The target is a DNA binding HTH domain-containing protein from Sorangium cellulosum.

Target sequence: MGGMGETSPGRAPPPPPPSSDRRVETSLDAHKASERERILVALSSCNWNRVKAAQVVGLPRRTFYRRLKEYGIQ

Starting nanobody (VHH), numbered sequentially along the chain: QVQLQESGGGSVQAGGSLKLSCAASGRGFIILNMGWFRQAPGQDREFVATISLGGDTDYADSVKGRFTISRDNAKNTGYLQMNSLKPEDTAVYYCAAIALILGPGHYLEAYWGQGTQVTVSS

The predicted pose of the binder on its target:
Amino acid sequence: MGGMGETSPGRAPPPPPPSSDRRVETSLDAHKASERERILVALSSCNWNRVKAAQVVGLPRRTFYRRLKEYGIQ
Amino acid sequence: QVQLQESGGGSVQAGGSLKLSCAASGRGFIILNMGWFRQAPGQDREFVATISLGGDTDYADSVKGRFTISRDNAKNTGYLQMNSLKPEDTAVYYCAAIALILGPGHYLEAYWGQGTQVTVSS
């Protein structure tokens, strides 16, 4: 399952029982999908003002910009 | 799913004007925010302008007073009127949108167009 798709909405159901590596990947995938959604909500609420959206999400500006690139938003 | 298609790009002399359009198509969506970004060769993609569903706008400092963003919600189409163009405005211009995707559960998603070239000669 390791679906890290950048084009999907970013939410996946829990995977089957895994080895410890798969469990770590599944937990990271769920965290990223949740963070991606929070970032999109913040960007929309702030009319794409990235400085304000970073404050709403609670991330330092550099980290926020890095997440935008990572998540295929910018 | 949503598809964004830019149009209106081309070549123009410095001081000229162009109007870009971005049409959103698909089913089961509402466009919340539309925006324009641009990318010149060898540079990162740069924010240009944005407009909210309610009509609130914001612009990069480099284009304020020269560019105007607008939208026609009935047509799911955004526009960028670019006046007083300079060679520094030469770039590929991308339309972007944040949409509410309708379904059993609603969610937000970002979409990008494929880009339209704007070239401003001196």
């Amino acid at each position: 399952m390791g679906g890290m798709g950048e084009t999907s909405p970013g939410r996946a159901p829990p995977p089957p029982p895994p080895s410890s590596d798969r469990r770590v990947e599944t937990s990271l995938d769920a965290h990223k999908a949740s963070e991606r959604e929070r970032i999109l909500v913040a960007l929309s609420s702030c009319n794409w003002n990235r400085v304000k959206a970073a404050q709403v999400v609670g991330l330092p500006r550099r980290t926020f910009y890095r997440r935008l690139k990572e998540y295929g938003i910018q | 799913q949503v598809q964004l298609q830019e149009s209106g790009g081309g070549s123009v002399q410095a001081g000229g004007s162009l109007k870009l359009s971005c049409a959103a198509s698909g089913r089961g969506f509402i466009i919340l925010n539309m925006g324009w970004f641009r990318q010149a060769p060898g540079q990162d993609r740069e924010f240009v302008a944005t407009i909210s569903l309610g009509g609130d706008t914001d612009y990069a400092d480099s284009v304020k007073g020269r560019f105007t963003i607008s939208r026609d919600n009935a047509k799911n189409t955004g526009y960028l009127q670019m006046n007083s163009l300079k060679p520094e405005d030469t770039a590929v211009y991308y339309c972007a949108a944040i949409a509410l995707i309708l379904g059993p559960g609603h969610y937000l998603e970002a979409y990008w167009g494929q880009g339209t070239q704007v070239t401003v000669s001196s």

All structures and binding effects described here are computed rather than measured.

What happens when Glu109Asp shortens an acidic side chain in the binder's CDR3?

Predicted binding is reduced. Glu109 forms a salt bridge with target Arg36, whereas the mutant cannot be placed reliably on the target. Aspartate keeps the charge but is one methylene shorter, which may make that pairing harder in this particular design. The starting nanobody remains the current lead.

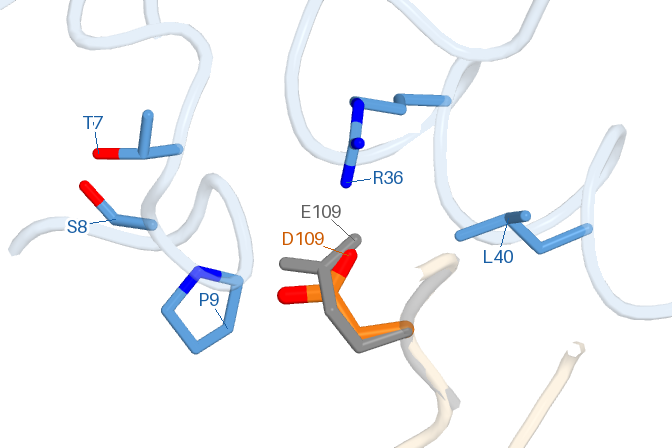
Glu109Asp overlaid on the earlier pose, with the old side chain gray, the new one orange and target residues, including Arg36 and Leu40, blue. These views use one predicted model apiece and draw its polar contacts as dashes; the description keeps to bonds found in a majority of the models.

How does Ser52Lys, in CDR2, fare?

It comes out far behind in the prediction and is dropped. The backbone of Ser52 hydrogen-bonds to target Asn47, and with lysine no dependable complex emerges. Lysine has the same backbone, so the likelier trouble is its long, charged side chain in a spot suited to a small one.

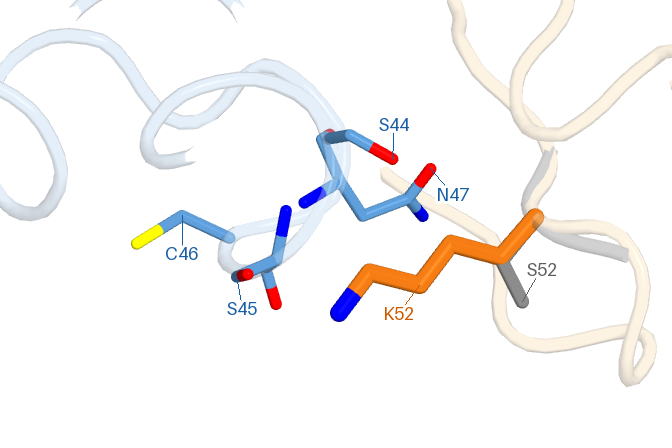
Ser52Lys laid onto the earlier pose beside target Ser44, Ser45, Cys46 and Asn47.

What about two arginines, Ile51Arg in CDR2 and Glu109Arg in CDR3?

This mutant is a much poorer predicted binder, and neither substitution is kept. Ile51 only grazes target Asn47, while Glu109 pairs with target Arg36. Reversing that charge would set two arginines against each other, a plausible source of repulsion. The mutant's placement is uncertain, however, and Ile51Arg could share the blame.

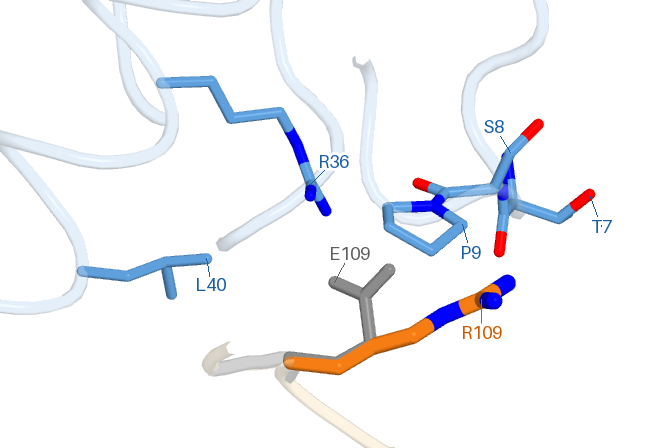
Glu109Arg superimposed on the earlier pose near target Arg36 and Leu40.

Does removing a methyl group in CDR2, with Thr50Ser, make a difference?

Predicted affinity increases greatly, and this mutant becomes the current lead. Thr50 hydrogen-bonds to target Asn47 and rests against it. Serine preserves both interactions, adds a hydrogen bond to the backbone of Asn47 and makes contact with target Trp48. Losing the methyl branch probably lets the hydroxyl settle closer to this target loop.

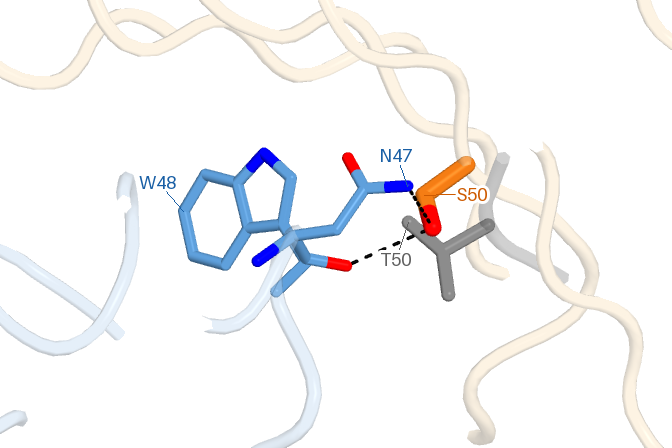
Thr50Ser with target Asn47 and Trp48.

What follows from pairing Asn33Tyr in CDR1 with Ala97Phe in CDR3?

Predicted binding is sharply reduced, so the pair is discarded. Asn33 hydrogen-bonds to the side chain and backbone of target Ser44 and to target Asn47, while Ala97 lies at the edge of target Trp48. The mutant has no trustworthy binding arrangement. Tyrosine may disrupt the compact polar network, or either ring may crowd its surroundings, and these effects cannot be separated.

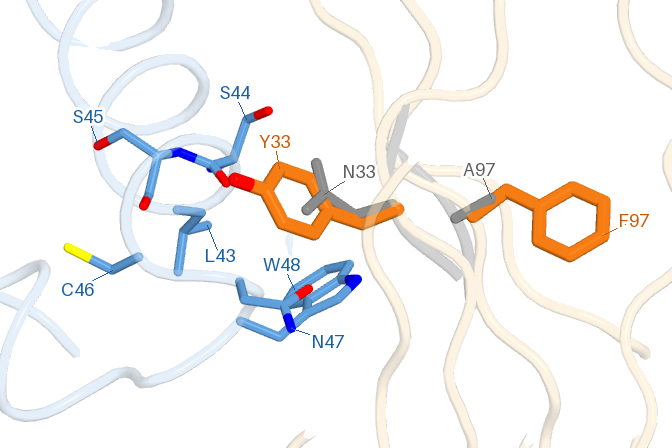
Asn33Tyr and Ala97Phe on the earlier pose, alongside the target stretch from Leu43 to Trp48.

How does the binder respond to Arg27Tyr and Gly35Phe, both in CDR1?

Together they are expected to reduce affinity greatly, and the current lead stands. Arg27 has no lasting contact with the target, and Gly35 just brushes target Trp48. The mutant's position on the target is unresolved. A phenyl ring in place of glycine could take up room that the tryptophan needs, though neither substitution is tested alone.

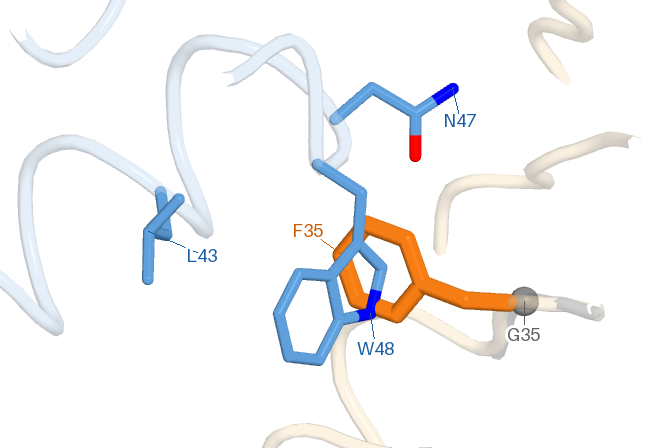
Gly35Phe overlaid on the earlier pose near target Leu43, Asn47 and Trp48.

What does Glu109Asp do now that the binder carries Ser50?

Predicted binding is essentially unchanged, and Glu109 is retained. Aspartate makes the same salt bridge to target Arg36, while the binder shifts and its Ser50 loses contact with target Trp48. The shorter acid can evidently reach in this setting. The contrast with its earlier result shows that a substitution's effect can depend on the rest of the design.

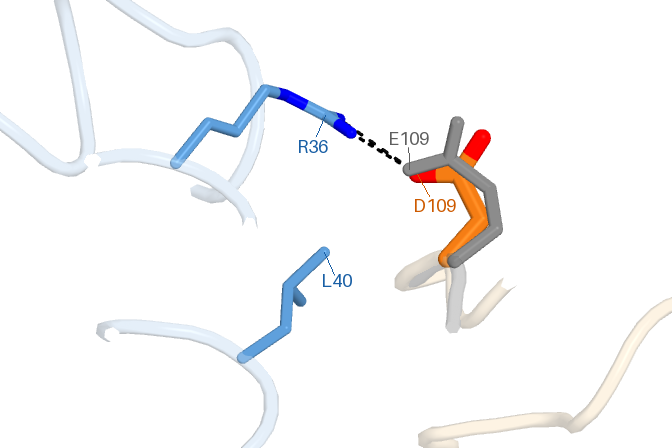
Glu109Asp with target Arg36 and Leu40.

What is the effect of turning an acid into an amide with Asp58Asn in CDR2?

The mutant comes out ahead in the prediction and takes over as the current lead. Asp58 lightly touches target Asn47 and Asn49, and asparagine stays similarly peripheral while also skimming target Trp48. Elsewhere, binder Asn33 gains contact with Trp48. A neutral group may be easier to accommodate beside this uncharged stretch of loop, but such modest contact changes do not fully explain the gain.

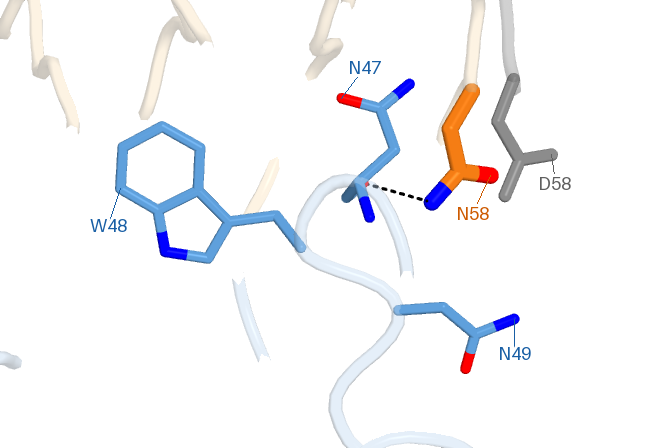
Asp58Asn beside target Asn47, Trp48 and Asn49.

How does Ser50Tyr, which puts the CDR2 hydroxyl on an aromatic ring, compare?

Predicted affinity decreases steeply, and serine stays. In the current lead, Ser50 hydrogen-bonds to the side chain and backbone of target Asn47 and sits against target Trp48. With tyrosine, no reliable fit is found. Since serine also outperforms threonine, this position seems to need a hydroxyl on the smallest possible side chain.

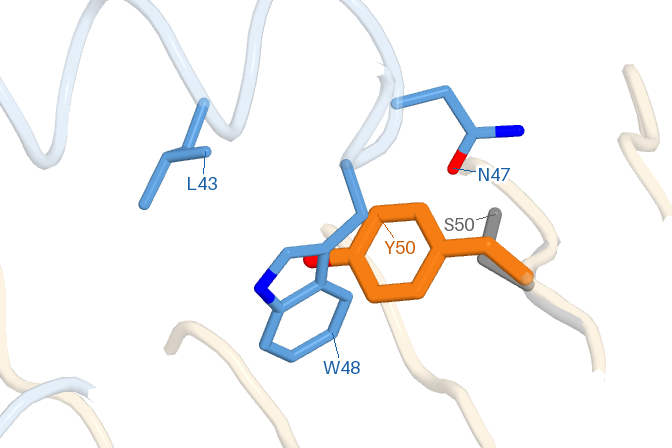
Ser50Tyr laid onto the earlier pose near target Leu43, Asn47 and Trp48.

And if Ser50Thr in CDR2 is combined with Glu109Lys in CDR3?

The combination falls far behind in the prediction and is not carried forward. Its binding geometry is uncertain, but it alters both the serine that bonds to target Asn47 and the acid that pairs with target Arg36. Threonine has already proved less favorable, and lysine would bring like charges together, so both substitutions may contribute.

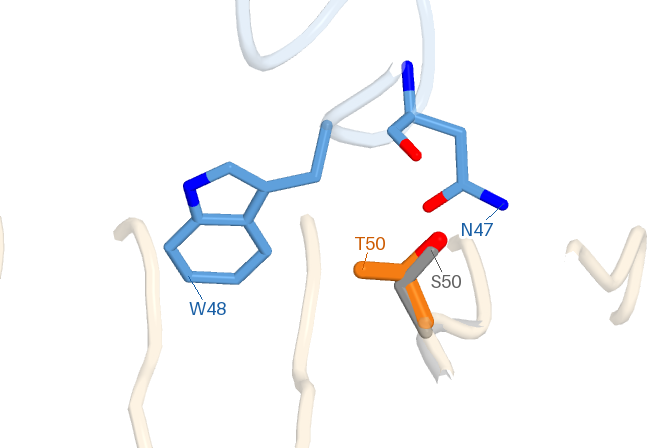
Ser50Thr superimposed on the earlier pose with target Asn47 and Trp48.

What comes of a hydrophobic substitution in CDR2, Ser52Leu?

The result is a far poorer predicted binder, so Ser52 remains. Serine only skims target Asn47 in the current lead, whereas leucine presses against it. Binder Ser50 and Asn58 also gain interactions with Asn47, and binder Phe47 meets target Trp48. However, binder Asn33 loses its hydrogen bonds and packing with target Ser44. Taken with the lysine result, this suggests that bulk here disturbs the fit, and that added contacts need not repay a broken polar network.

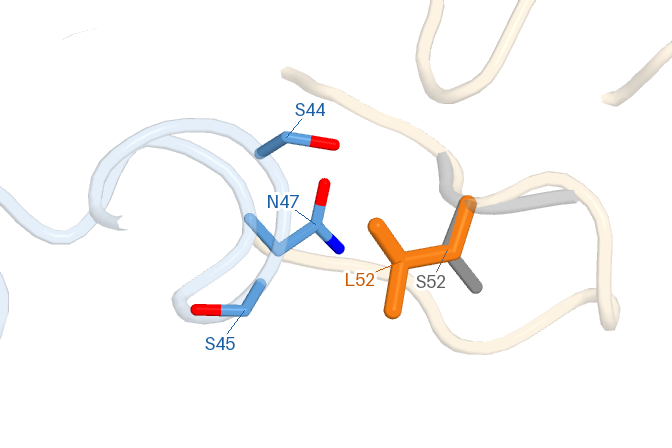
Ser52Leu near target Ser44, Ser45 and Asn47, with the old binder laid onto the new pose.

Where do Asp56Lys in CDR2 and Glu109Asp in CDR3 leave the design?

Predicted binding is greatly reduced, and both are set aside. The backbone of binder residue 56 still hydrogen-bonds to target Asn47, and Asp109 maintains the salt bridge to target Arg36, so the contacts do not explain the loss. Suspicion falls on the lysine, because Glu109Asp was tolerated earlier alongside Ser50, but this pair alone cannot settle it.

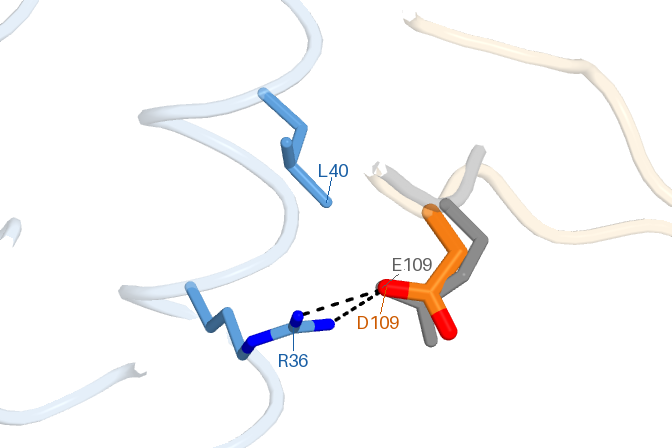
Glu109Asp shown next to target Arg36 and Leu40.

Does trimming a CDR1 side chain with Met34Ala change anything?

Predicted affinity stays about the same, and the current lead keeps its methionine. Either residue makes only glancing contact with target Trp48. This side chain usually points into a nanobody's core, which may be why the interface is indifferent to it.

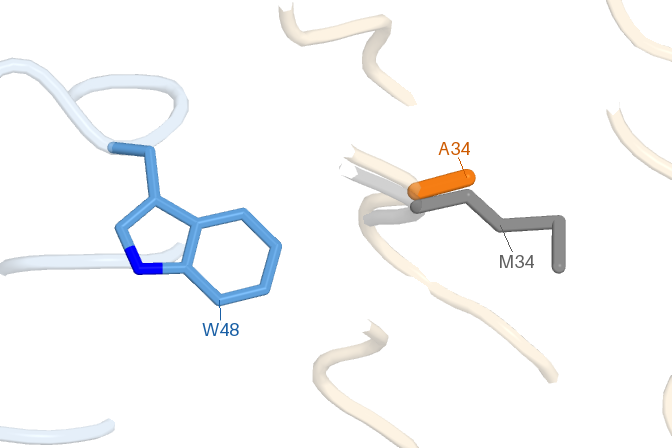
Met34Ala near target Trp48.

What does Asp56Lys do by itself?

It is expected to reduce affinity substantially, so aspartate is kept. This substitution is therefore enough to account for the earlier double mutant's decline. The backbone hydrogen bond to target Asn47 again survives, leaving no contact to explain the result. One possibility is that swapping negative charge for positive is unfavorable near a target rich in arginine and lysine.

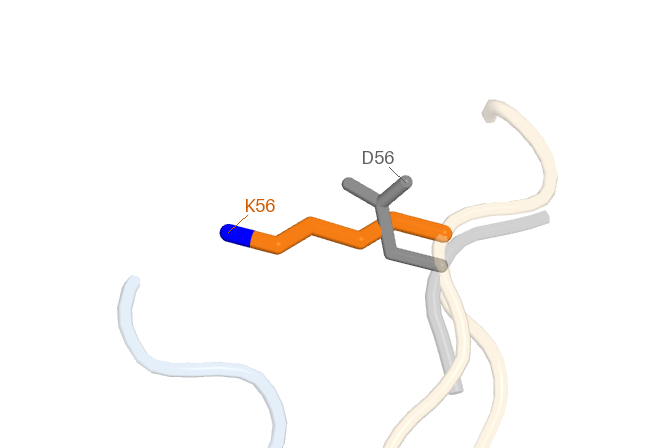
Asp56Lys, with no target residue close enough to be drawn.

How do two larger hydrophobic residues in CDR3, from Leu108Phe and Ala110Leu, perform?

Predicted binding is improved, and both join the current lead. Phe108 keeps leucine's backbone hydrogen bond to target Glu37 and its contacts with target Leu40 and Val41, and also lies against Glu37 and Ser44 on the same helix. Where Ala110 hardly reaches target Leu40 and Ile73, leucine nestles against both and against target Trp48.

Elsewhere, binder Asp44 gains a salt bridge to target Lys69, binder Phe47 meets target Trp48, and binder Ser52 closes up to target Asn47, while binder Trp112 loses its hydrogen bond to the backbone of target Ile73. Fuller coverage of the hydrophobic surface probably helps, although the credit belongs to the pair.

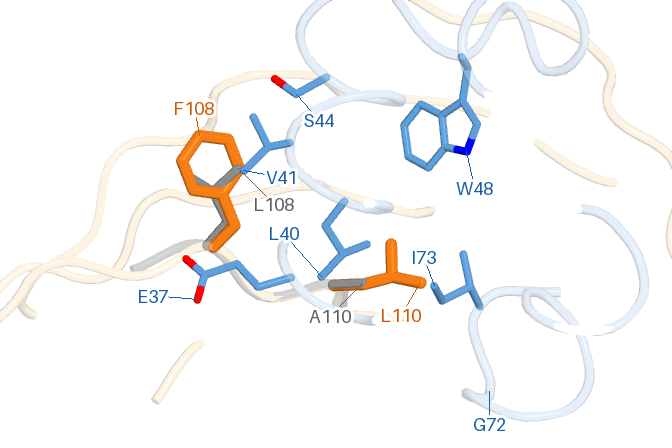
Leu108Phe and Ala110Leu by target Glu37, Leu40, Val41, Ser44, Trp48 and Ile73, with the old binder laid onto the new pose.

What if Asn58Leu in CDR2 accompanies the reversal Phe108Leu in CDR3?

The mutant comes out roughly level in the prediction, leaving Asn58 and Phe108 in place. In the current lead, Asn58 hydrogen-bonds to the backbone of target Asn47, and leucine trades this for contact with target Asn49. Leu108 retains the backbone bond to target Glu37 and the packing with target Leu40 and Val41, but covers less of the helix. Both positions may be tolerant, or opposing effects may cancel.

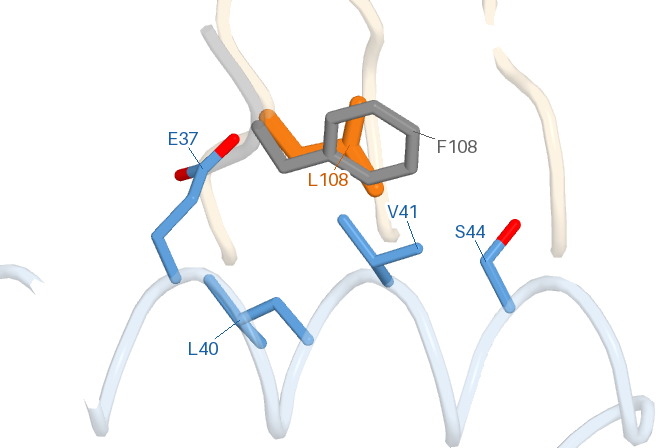
Phe108Leu against target Glu37, Leu40, Val41 and Ser44.

What happens with His106Arg and Leu110Gly together in CDR3?

Predicted affinity decreases by a wide margin, and the pair is rejected. His106 only brushes target Glu37, and arginine finds no stable partner. Glycine gives up leucine's packing with target Leu40, Trp48 and Ile73, leaving a faint touch on Leu40. The binder shifts, and although its Trp112 gains contact with target Ile73, its Ser52 and Phe108 lose their packing with target Asn47 and Leu40, respectively. Emptying the hydrophobic site is the likelier cause, though the added positive charge may also matter.

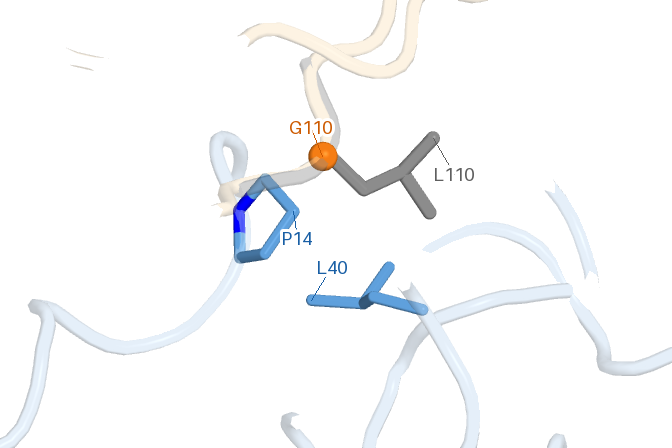
Leu110Gly near target Pro14 and Leu40, with the old binder laid onto the new pose.

How do Asn33Asp in CDR1 and Tyr107Val in CDR3 affect the design?

They make it a much poorer predicted binder, and neither is adopted. Asp33 still touches and hydrogen-bonds to target Ser44, but loses the bonds to that residue's backbone and to target Asn47, along with contact with target Trp48. Binder Ser52, Ala96 and Ile98 also lose packing, while the backbone of binder Thr57 gains a bond to Asn47. Binder residue 107 merely grazes target Glu37 either way. Aspartate lacks the amide's hydrogen-bond donor, which suggests an explanation, but its effect is not isolated.

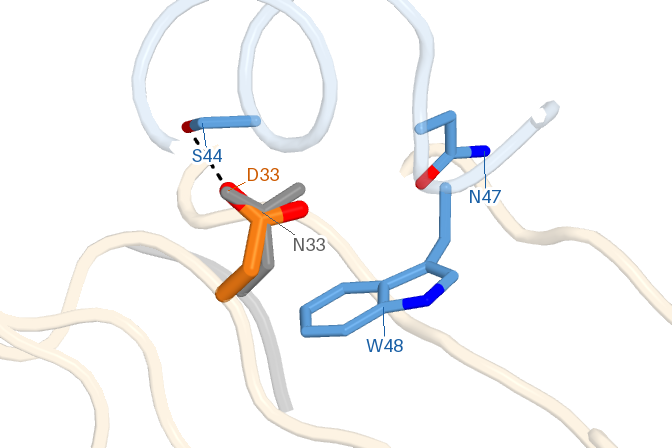
Asn33Asp with target Ser44, Asn47 and Trp48.

Which design comes out best overall?

It is the nanobody carrying Thr50Ser, Asp58Asn, Leu108Phe and Ala110Leu, a far better predicted binder than the starting design, with a confidently modelled interface.

Final sequence: QVQLQESGGGSVQAGGSLKLSCAASGRGFIILNMGWFRQAPGQDREFVASISLGGDTNYADSVKGRFTISRDNAKNTGYLQMNSLKPEDTAVYYCAAIALILGPGHYFELYWGQGTQVTVSS

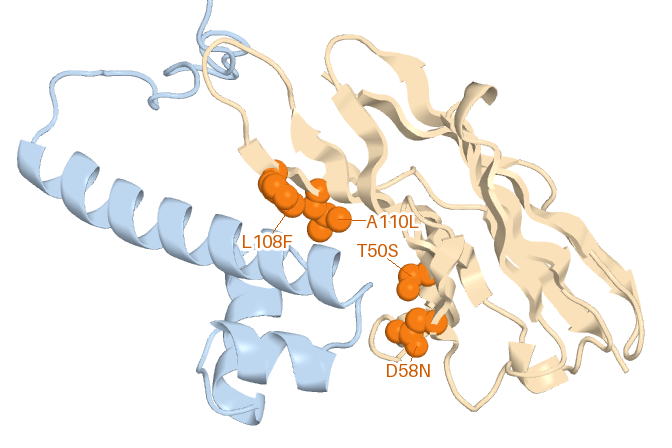
The whole final complex, with the target pale blue, the binder pale orange and the side chains that differ from the start as orange spheres.

What does this target want from a binder?

The predictions favor compact polar side chains facing target Ser44 and Asn47: an amide at binder position 33, and serines at 50 and 52. At binder position 58 they prefer neutral asparagine to aspartate.

They also favor hydrophobic cover for target Trp48 and the neighboring helix. Binder Phe37, Phe47, Ala96, Ile98 and Leu110 surround the tryptophan, with Leu110 extending to target Leu40 and Ile73, while phenylalanine or perhaps leucine at binder position 108 covers target Leu40 and Val41. Acids at binder positions 109 and 44 pair with target Arg36 and Lys69, respectively, and aspartate is strongly preferred to lysine at binder position 56.

The clearest things to avoid in the binder, according to the predictions, are bulk at 50 or 52 and lysine at 56. On the less certain evidence of double mutants, they also argue against a positive charge at 109, replacing Asn33, aromatic rings at 35 or 97, and stripping away the side chain at 110.